# Nanobody designs against a bacterial peptidyl-prolyl cis-trans isomerase

Target isomerase: MVSFSCQFIGTLMYRNYRFFVFLSLLFFQNLALADQTDTPLTGKEYLKQNAEREGVIVTRSGLQYEILQSGDGATPRRRDRVVAHYRGTFIDGKEFDSSFKRNKPLEFRTDQVIKGWGEALMLMKEGDKWRLHIPYKLGYGKDGYGPIPPKSVLIFEVELLEVKR

Starting nanobody (both chains are numbered sequentially): EVQLVESGGGLVQPGGSLRLSCAASGGTLSSYAIGWFRQAPGKEREFVAAIGAVPMKPAYADSVKGRFTISADNSKNTAYLQMNSLKPEDTAVYYCAKGDGYEWDDWGQGTLVTVSS

Predicted starting complex, target first:
């Protein structure tokens, strides 16, 4: 939504043409920021903004993660069984799943989950808690999956509880 | 409690196709993992395919990869197993089950698939 600031820019143009450019840039930037905050981000825009946040690491595949808690245990290998707790949200913050609601962590092999999870788990240590920001190509792709719409960026908090080996 | 009913079994010639359905009631399929299992006469029940809840991806037994496809239609609360290029060794009673991808706690009664010339 465009703010009241546009009216003040018009007034300044009336008085002095040469100084309008600097004032309009300030108000234009404010309008763009307000418009951006009122308009839902696309997945691509979210990932671009998120990559600039302090503590966010971007891997070669495009997976982004941040370390919330560090463990000192084993790192899973490909096909290892792991036990993890997780909470999943969309970029607008809406939760689509949580193992905490079931009071039961998930046990699985690292090759049974979406690519972003598999990559992250093989970088994590037992005891780690990470936040993952998963581009749709490392998630469920262009077609989606169950409750996940097409081209969804997925955000997970993942706590790696146990590596079984 | 979720109740599961399989359908779509029958007699088919080798190389043919069948589509099995697993209709659910008493719960929403999209919240759970759905698996297909089969049991041939005199053999133990074996895993065939699963479509899981997030973050799982579809899984297949090696013996059916490339021939079978698992899917779900959430609007119909139904999971499907598309079986192509059927072989006599695919003959079995096919069961669907609901679970969390690790434990399977609600099972259908099964549907018979016979692959024979």

All structures and binding effects described here, however plausible, were computed rather than measured.

## 1. Gly52 to Asp

In the starting design, the first incumbent, CDR2 residue Gly52 made a backbone hydrogen bond to target Tyr145. Its mutation to Asp was predicted to be tolerated, and the incumbent stayed. Asp52 lost that bond but formed a salt bridge with target Arg102, a trade that may have come out even.

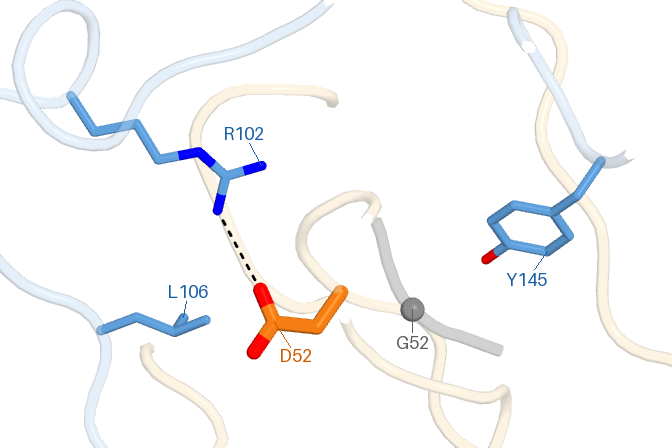
Gly52 to Asp near target Arg102, Leu106 and Tyr145, with the old residue in gray, the new in orange and target residues in blue. The close-ups each come from a single predicted structure, whose polar contacts are dashed; the text counts only contacts that most of the models share.

## 2. Ala53 to Leu, Met56 to Gln, Tyr102 to Gln

In CDR2, Ala53 grazed target Tyr140 and Tyr145, while Met56 lay against target Phe108 and Gln112. Tyr102 in CDR3 contacted target Arg81 and Glu107. Predicted affinity fell, and the design was dropped. It could not be placed reliably on the target. Polar Gln may suit the surface of Phe108 less well than Met, but no mutation was isolated.

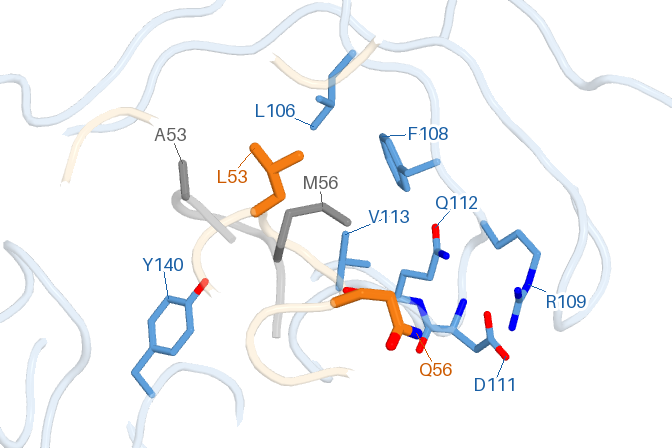
Met56 to Gln and Ala53 to Leu, overlaid on the incumbent's pose, with target Phe108, Gln112 and Tyr140.

## 3. Val54 to Pro, Lys57 to Leu, Tyr102 to Asp

Val54 in CDR2 sat among target Phe96, Tyr140, Tyr145, Ile148 and Phe156. Nearby Lys57 touched target Gln112 and Val113 and hydrogen-bonded to the backbone of target Asp111. Tyr102 in CDR3 rested on target Arg81 and Glu107.

The combination was predicted to strengthen binding and became the incumbent. Pro54 exchanged target Phe156 for Pro147. Leu57 lost the Asp111 bond but reached target Ile114, and Asp102 only brushed Arg81. A stiffer loop and added hydrophobic contact could explain the gain, though the credit cannot be divided.

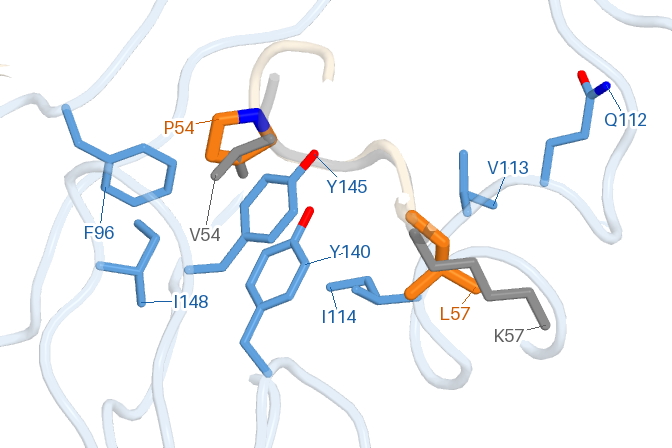
Val54 to Pro and Lys57 to Leu, with target Phe96, Val113, Ile114 and Tyr145.

## 4. Ser31 to Pro

Ser31 in CDR1 made only glancing contact with target Arg102. With Pro there, predicted affinity was essentially unchanged, and the mutation was not kept. Pro31 skimmed target Asp97 and Arg102, probably too lightly to matter.

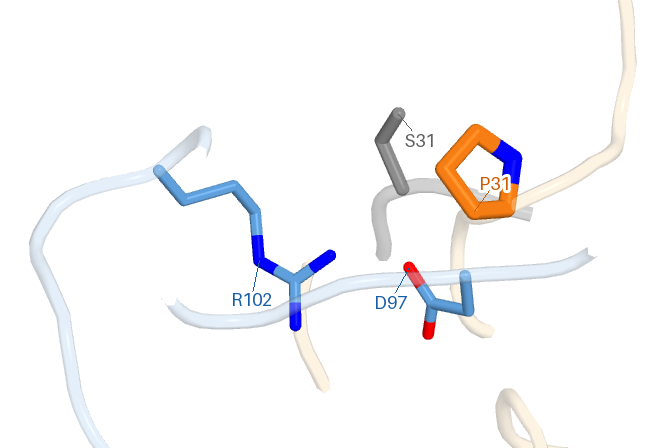
Ser31 to Pro beside target Asp97 and Arg102.

## 5. Ile51 to Met, Met56 to Val, Pro58 to Tyr

CDR2 residues Ile51 and Pro58 both leaned on target Tyr145, and Met56 covered target Leu106, Phe108 and Gln112. This design was predicted to be severely damaging and was discarded. No dependable binding geometry emerged. Short, branched Val may lack the reach of Met, and removing Pro58 may have loosened the loop.

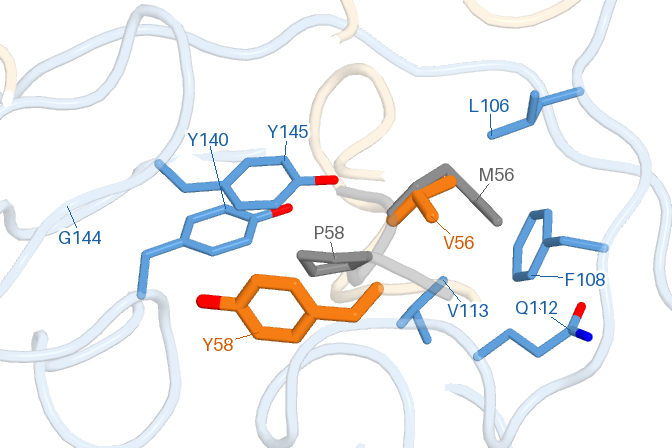
Met56 to Val and Pro58 to Tyr, with target Leu106, Phe108 and Tyr145.

## 6. Ile51 to Tyr, Pro55 to Phe

Ile51 touched target Tyr145. Pro55, also in CDR2, occupied a pocket formed by target Tyr86, Leu106, Val113, Trp117 and Phe156, with backbone hydrogen bonds to target Ile114 and Tyr140.

Predicted affinity was lower, so the incumbent stood. Tyr51 still met Tyr145, and Phe55 stayed in the pocket but lost its bond to Tyr140. Nanobody Pro54 picked up a bond to Tyr140, while the backbone bonds from Gly52 to Tyr145 and from Pro54 to Tyr86 disappeared. The larger ring at 55 may have displaced the loop.

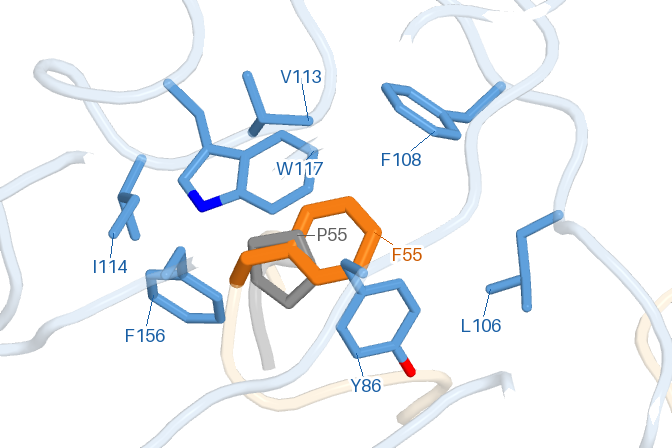
Pro55 to Phe among target Tyr86, Phe108, Trp117 and Phe156.

## 7. Pro55 to Tyr

Here the pocket residue Pro55, which lay against target Tyr86, Trp117 and Phe156, was changed alone. Tyr was predicted to weaken binding greatly and was rejected. The complex could not be modelled with confidence. The pocket probably has little room for a long aromatic side chain, and burying a hydroxyl could add to the cost.

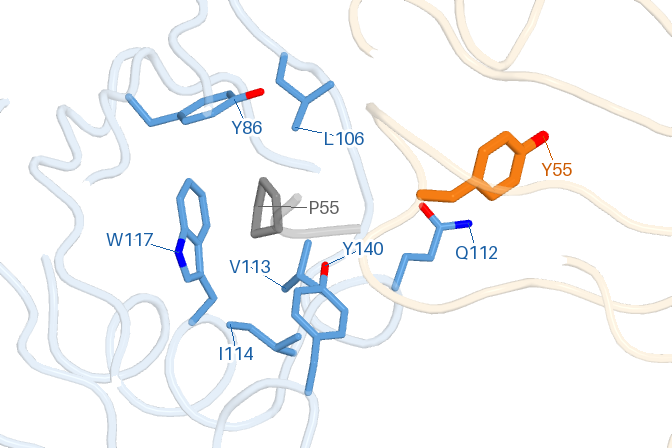
Pro55 to Tyr, overlaid on the incumbent's pose, with target Tyr86, Trp117 and Tyr140.

## 8. Ile51 to Tyr

Ile51, in contact with target Tyr145, was now mutated on its own. The change was predicted to be advantageous, giving a new incumbent. Tyr51 kept Tyr145 and extended to target Gly146. Broader coverage of this target loop apparently outweighed losing the backbone bond from nanobody Met56 to Tyr145 and the salt bridge from nanobody Asp100 to target Lys104. The result also points to Phe55 as the liability in design 6.

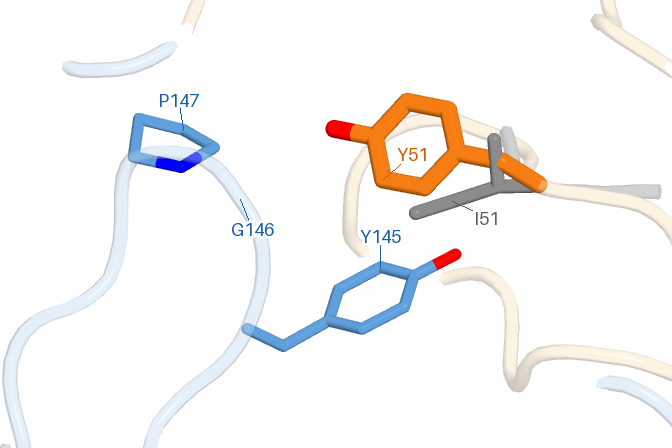
Ile51 to Tyr beside target Tyr145, Gly146 and Pro147.

## 9. Tyr51 to Trp, Pro55 to Ile, Pro58 to Phe

In CDR2, Tyr51 and Pro58 flanked target Tyr145, and Pro55 filled the pocket at target Trp117. Predicted affinity fell sharply, and none of the mutations was retained. The model gave no trustworthy placement. All the replacements were hydrophobic, so added bulk or the loss of the prolines' backbone constraint seems the likelier cause.

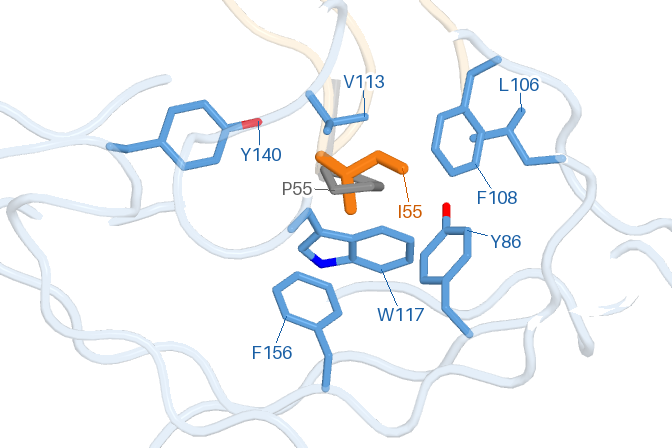
Pro55 to Ile among target Tyr86, Trp117 and Phe156.

## 10. Pro54 to Leu

Pro54 in CDR2 nestled against target Phe96, Tyr140, Tyr145, Pro147 and Ile148. Leu was predicted to weaken binding and was not adopted. It kept those neighbours and added a backbone hydrogen bond to target Asp97, so the contacts do not explain the decline. Proline's rigidity may be what mattered.

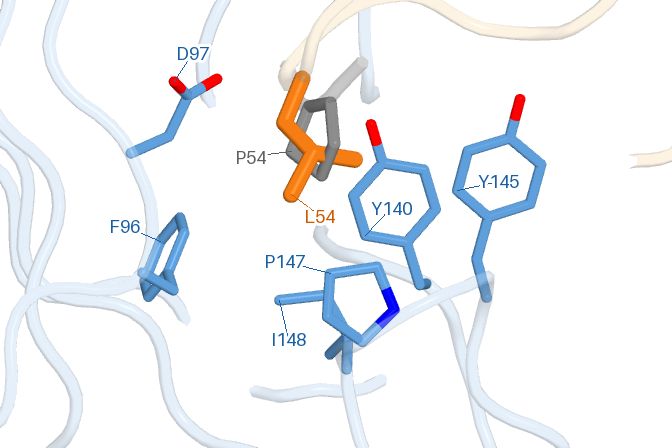
Pro54 to Leu, with target Phe96, Asp97, Tyr140 and Ile148.

## 11. Tyr51 to Asn, Pro54 to Val, Pro58 to Lys

All three CDR2 residues touched target Tyr145, with Tyr51 also reaching target Gly146 and Pro54 target Pro147. Predicted affinity was much lower, and the incumbent remained. Each replacement still met Tyr145, but Asn51 lost Gly146 and Val54 traded Pro147 for target Phe156. Polar side chains probably cover Tyr145 less well, and the loop may have become more flexible.

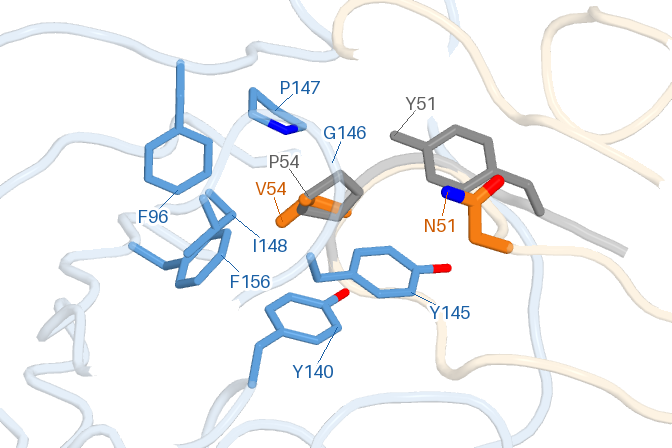
Pro54 to Val and Tyr51 to Asn, with target Tyr145, Gly146 and Pro147.

## 12. Ser31 to Asp

Ser31 lay at the edge of the interface in CDR1, just reaching target Arg102. Asp was predicted to be tolerated, without displacing the incumbent. Despite its complementary charge, it formed no salt bridge with Arg102, which again suggests a peripheral position.

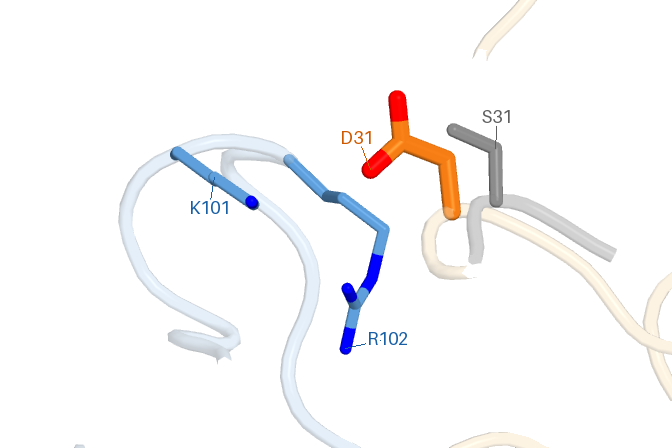
Ser31 to Asp near target Lys101 and Arg102.

## 13. Ser31 to Trp, Pro54 to Phe, Pro55 to Leu

Ser31 in CDR1 grazed target Arg102, while CDR2 residues Pro54 and Pro55 sat against target Phe96 and Trp117, respectively. The design was predicted to be highly damaging and was set aside. Its position on the target was unresolved. Given the earlier single mutations, replacing the prolines is a likelier cause than changing position 31.

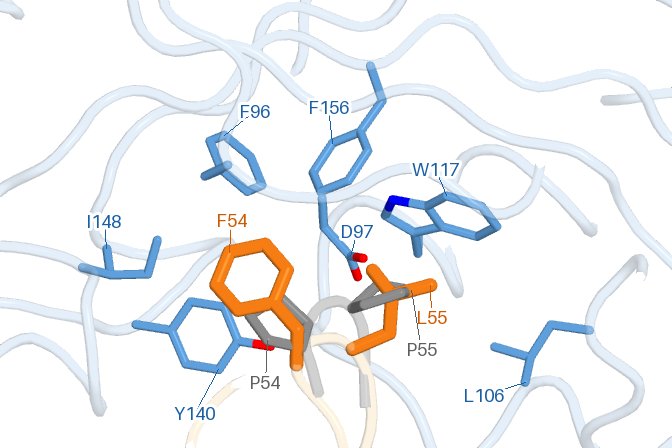
Pro55 to Leu and Pro54 to Phe, with target Phe96, Trp117 and Phe156.

## 14. Pro54 to Ala

The ring of Pro54 in CDR2 contacted target Phe96, Tyr140, Tyr145, Pro147 and Ile148. With Ala, predicted affinity fell, and Pro was retained. Ala54 kept Phe96 and Tyr140 but lost the rest. Since the larger Leu also fared worse, this site seems to favor the particular shape and stiffness of proline.

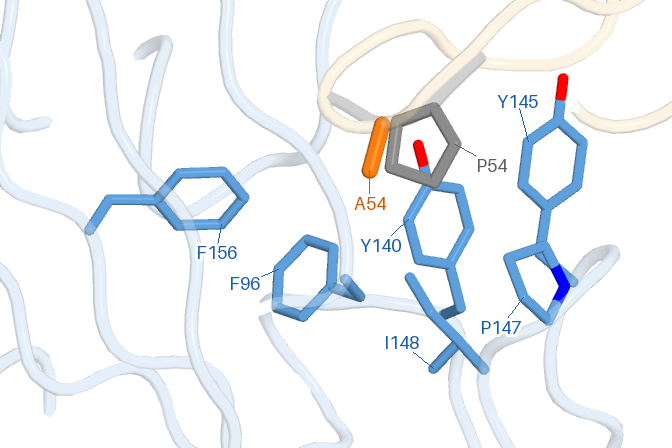
Pro54 to Ala, with target Phe96, Tyr145, Pro147 and Ile148.

## 15. Tyr51 to Phe, Gly52 to Asn, Pro55 to Arg

In CDR2, Tyr51 lay over target Tyr145 and Gly146, Gly52 hydrogen-bonded to Tyr145, and Pro55 sat against target Trp117. Together the mutations were predicted to weaken binding drastically and were dropped. No reliable complex was obtained. A long, charged Arg in a hydrophobic pocket is the main suspect, although it was not tested alone.

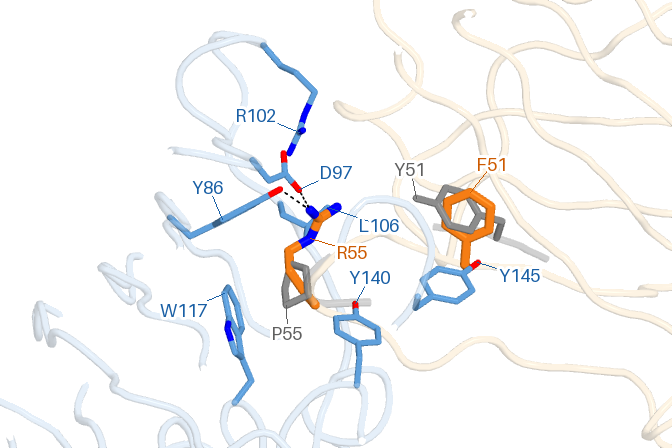
Pro55 to Arg and Tyr51 to Phe, with target Tyr86, Trp117 and Tyr145.

## 16. Ala33 to Val, Glu103 to Asn

Neither Ala33 in CDR1 nor Glu103 in CDR3 had a consistent contact with the target. Predicted affinity rose, and this design became the incumbent. The new residues also stayed clear of the target, but nanobody Asp100 gained a salt bridge to target Arg81, and nanobody Asp102 gained one to target Arg109 plus a hydrogen bond to target Gln112. Either mutation, or both, may have repositioned CDR3.

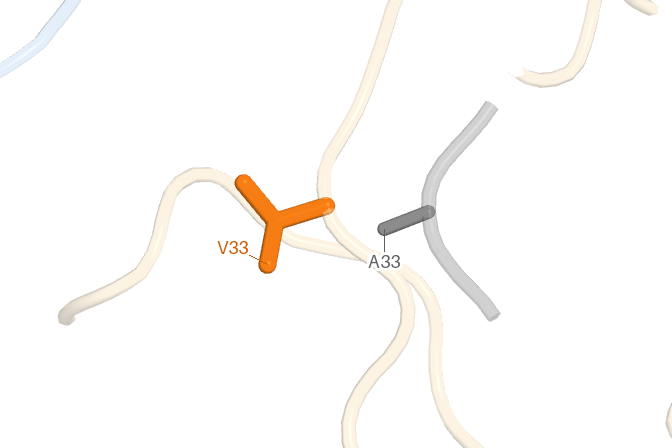
Ala33 to Val, with no target residue close enough to be drawn.

## Final design

Design 16 was the best overall, carrying Val33, Tyr51, Pro54, Leu57, Asp102 and Asn103. Its predicted affinity was far higher than that of the starting nanobody, and its interface was modelled with moderate confidence.

Final sequence: EVQLVESGGGLVQPGGSLRLSCAASGGTLSSYVIGWFRQAPGKEREFVAAYGAPPMLPAYADSVKGRFTISADNSKNTAYLQMNSLKPEDTAVYYCAKGDGDNWDDWGQGTLVTVSS

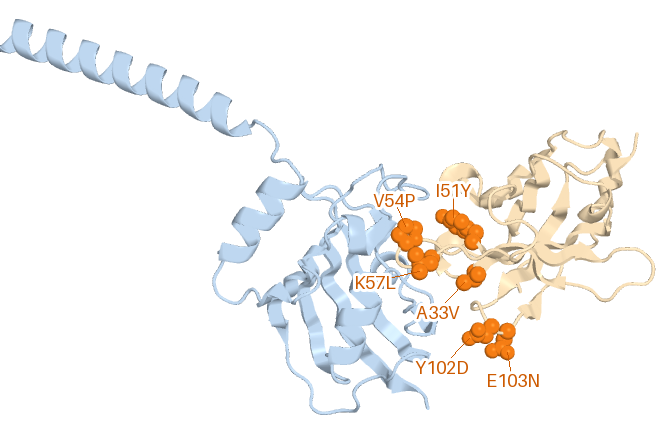
The final complex, with the target in pale blue, the nanobody in pale orange and the mutated side chains as orange spheres.

## What the predictions favor

CDR2 carried most of the interface, and the predictions favored a compact, rigid tip. Pro55 filled the target's aromatic pocket at Tyr86, Trp117 and Phe156, with backbone bonds to target Ile114 and Tyr140. Pro54 fitted against target Phe96, Tyr145 and Ile148. Every design that replaced Pro55 had lower predicted affinity, as did those with Leu or Ala at 54.

Around the tip, Tyr was preferred to Ile at 51, against target Tyr145. The best design also had hydrophobic Met56 on target Phe108, Leu57 along target Val113 and Ile114, and Pro58 on Tyr145, though these were only varied in combinations. In CDR3, acidic Asp100 and Asp102 paired with target Arg81, and Asp102 also with Arg109, although Asp100 lay near the like-charged target Glu107.

Positions 31 and 52 accepted the single mutations tried, with no predicted gain. The predictions argued against bulky or charged residues at 55, against giving up the CDR2 prolines, and against assuming that extra contacts mean tighter binding.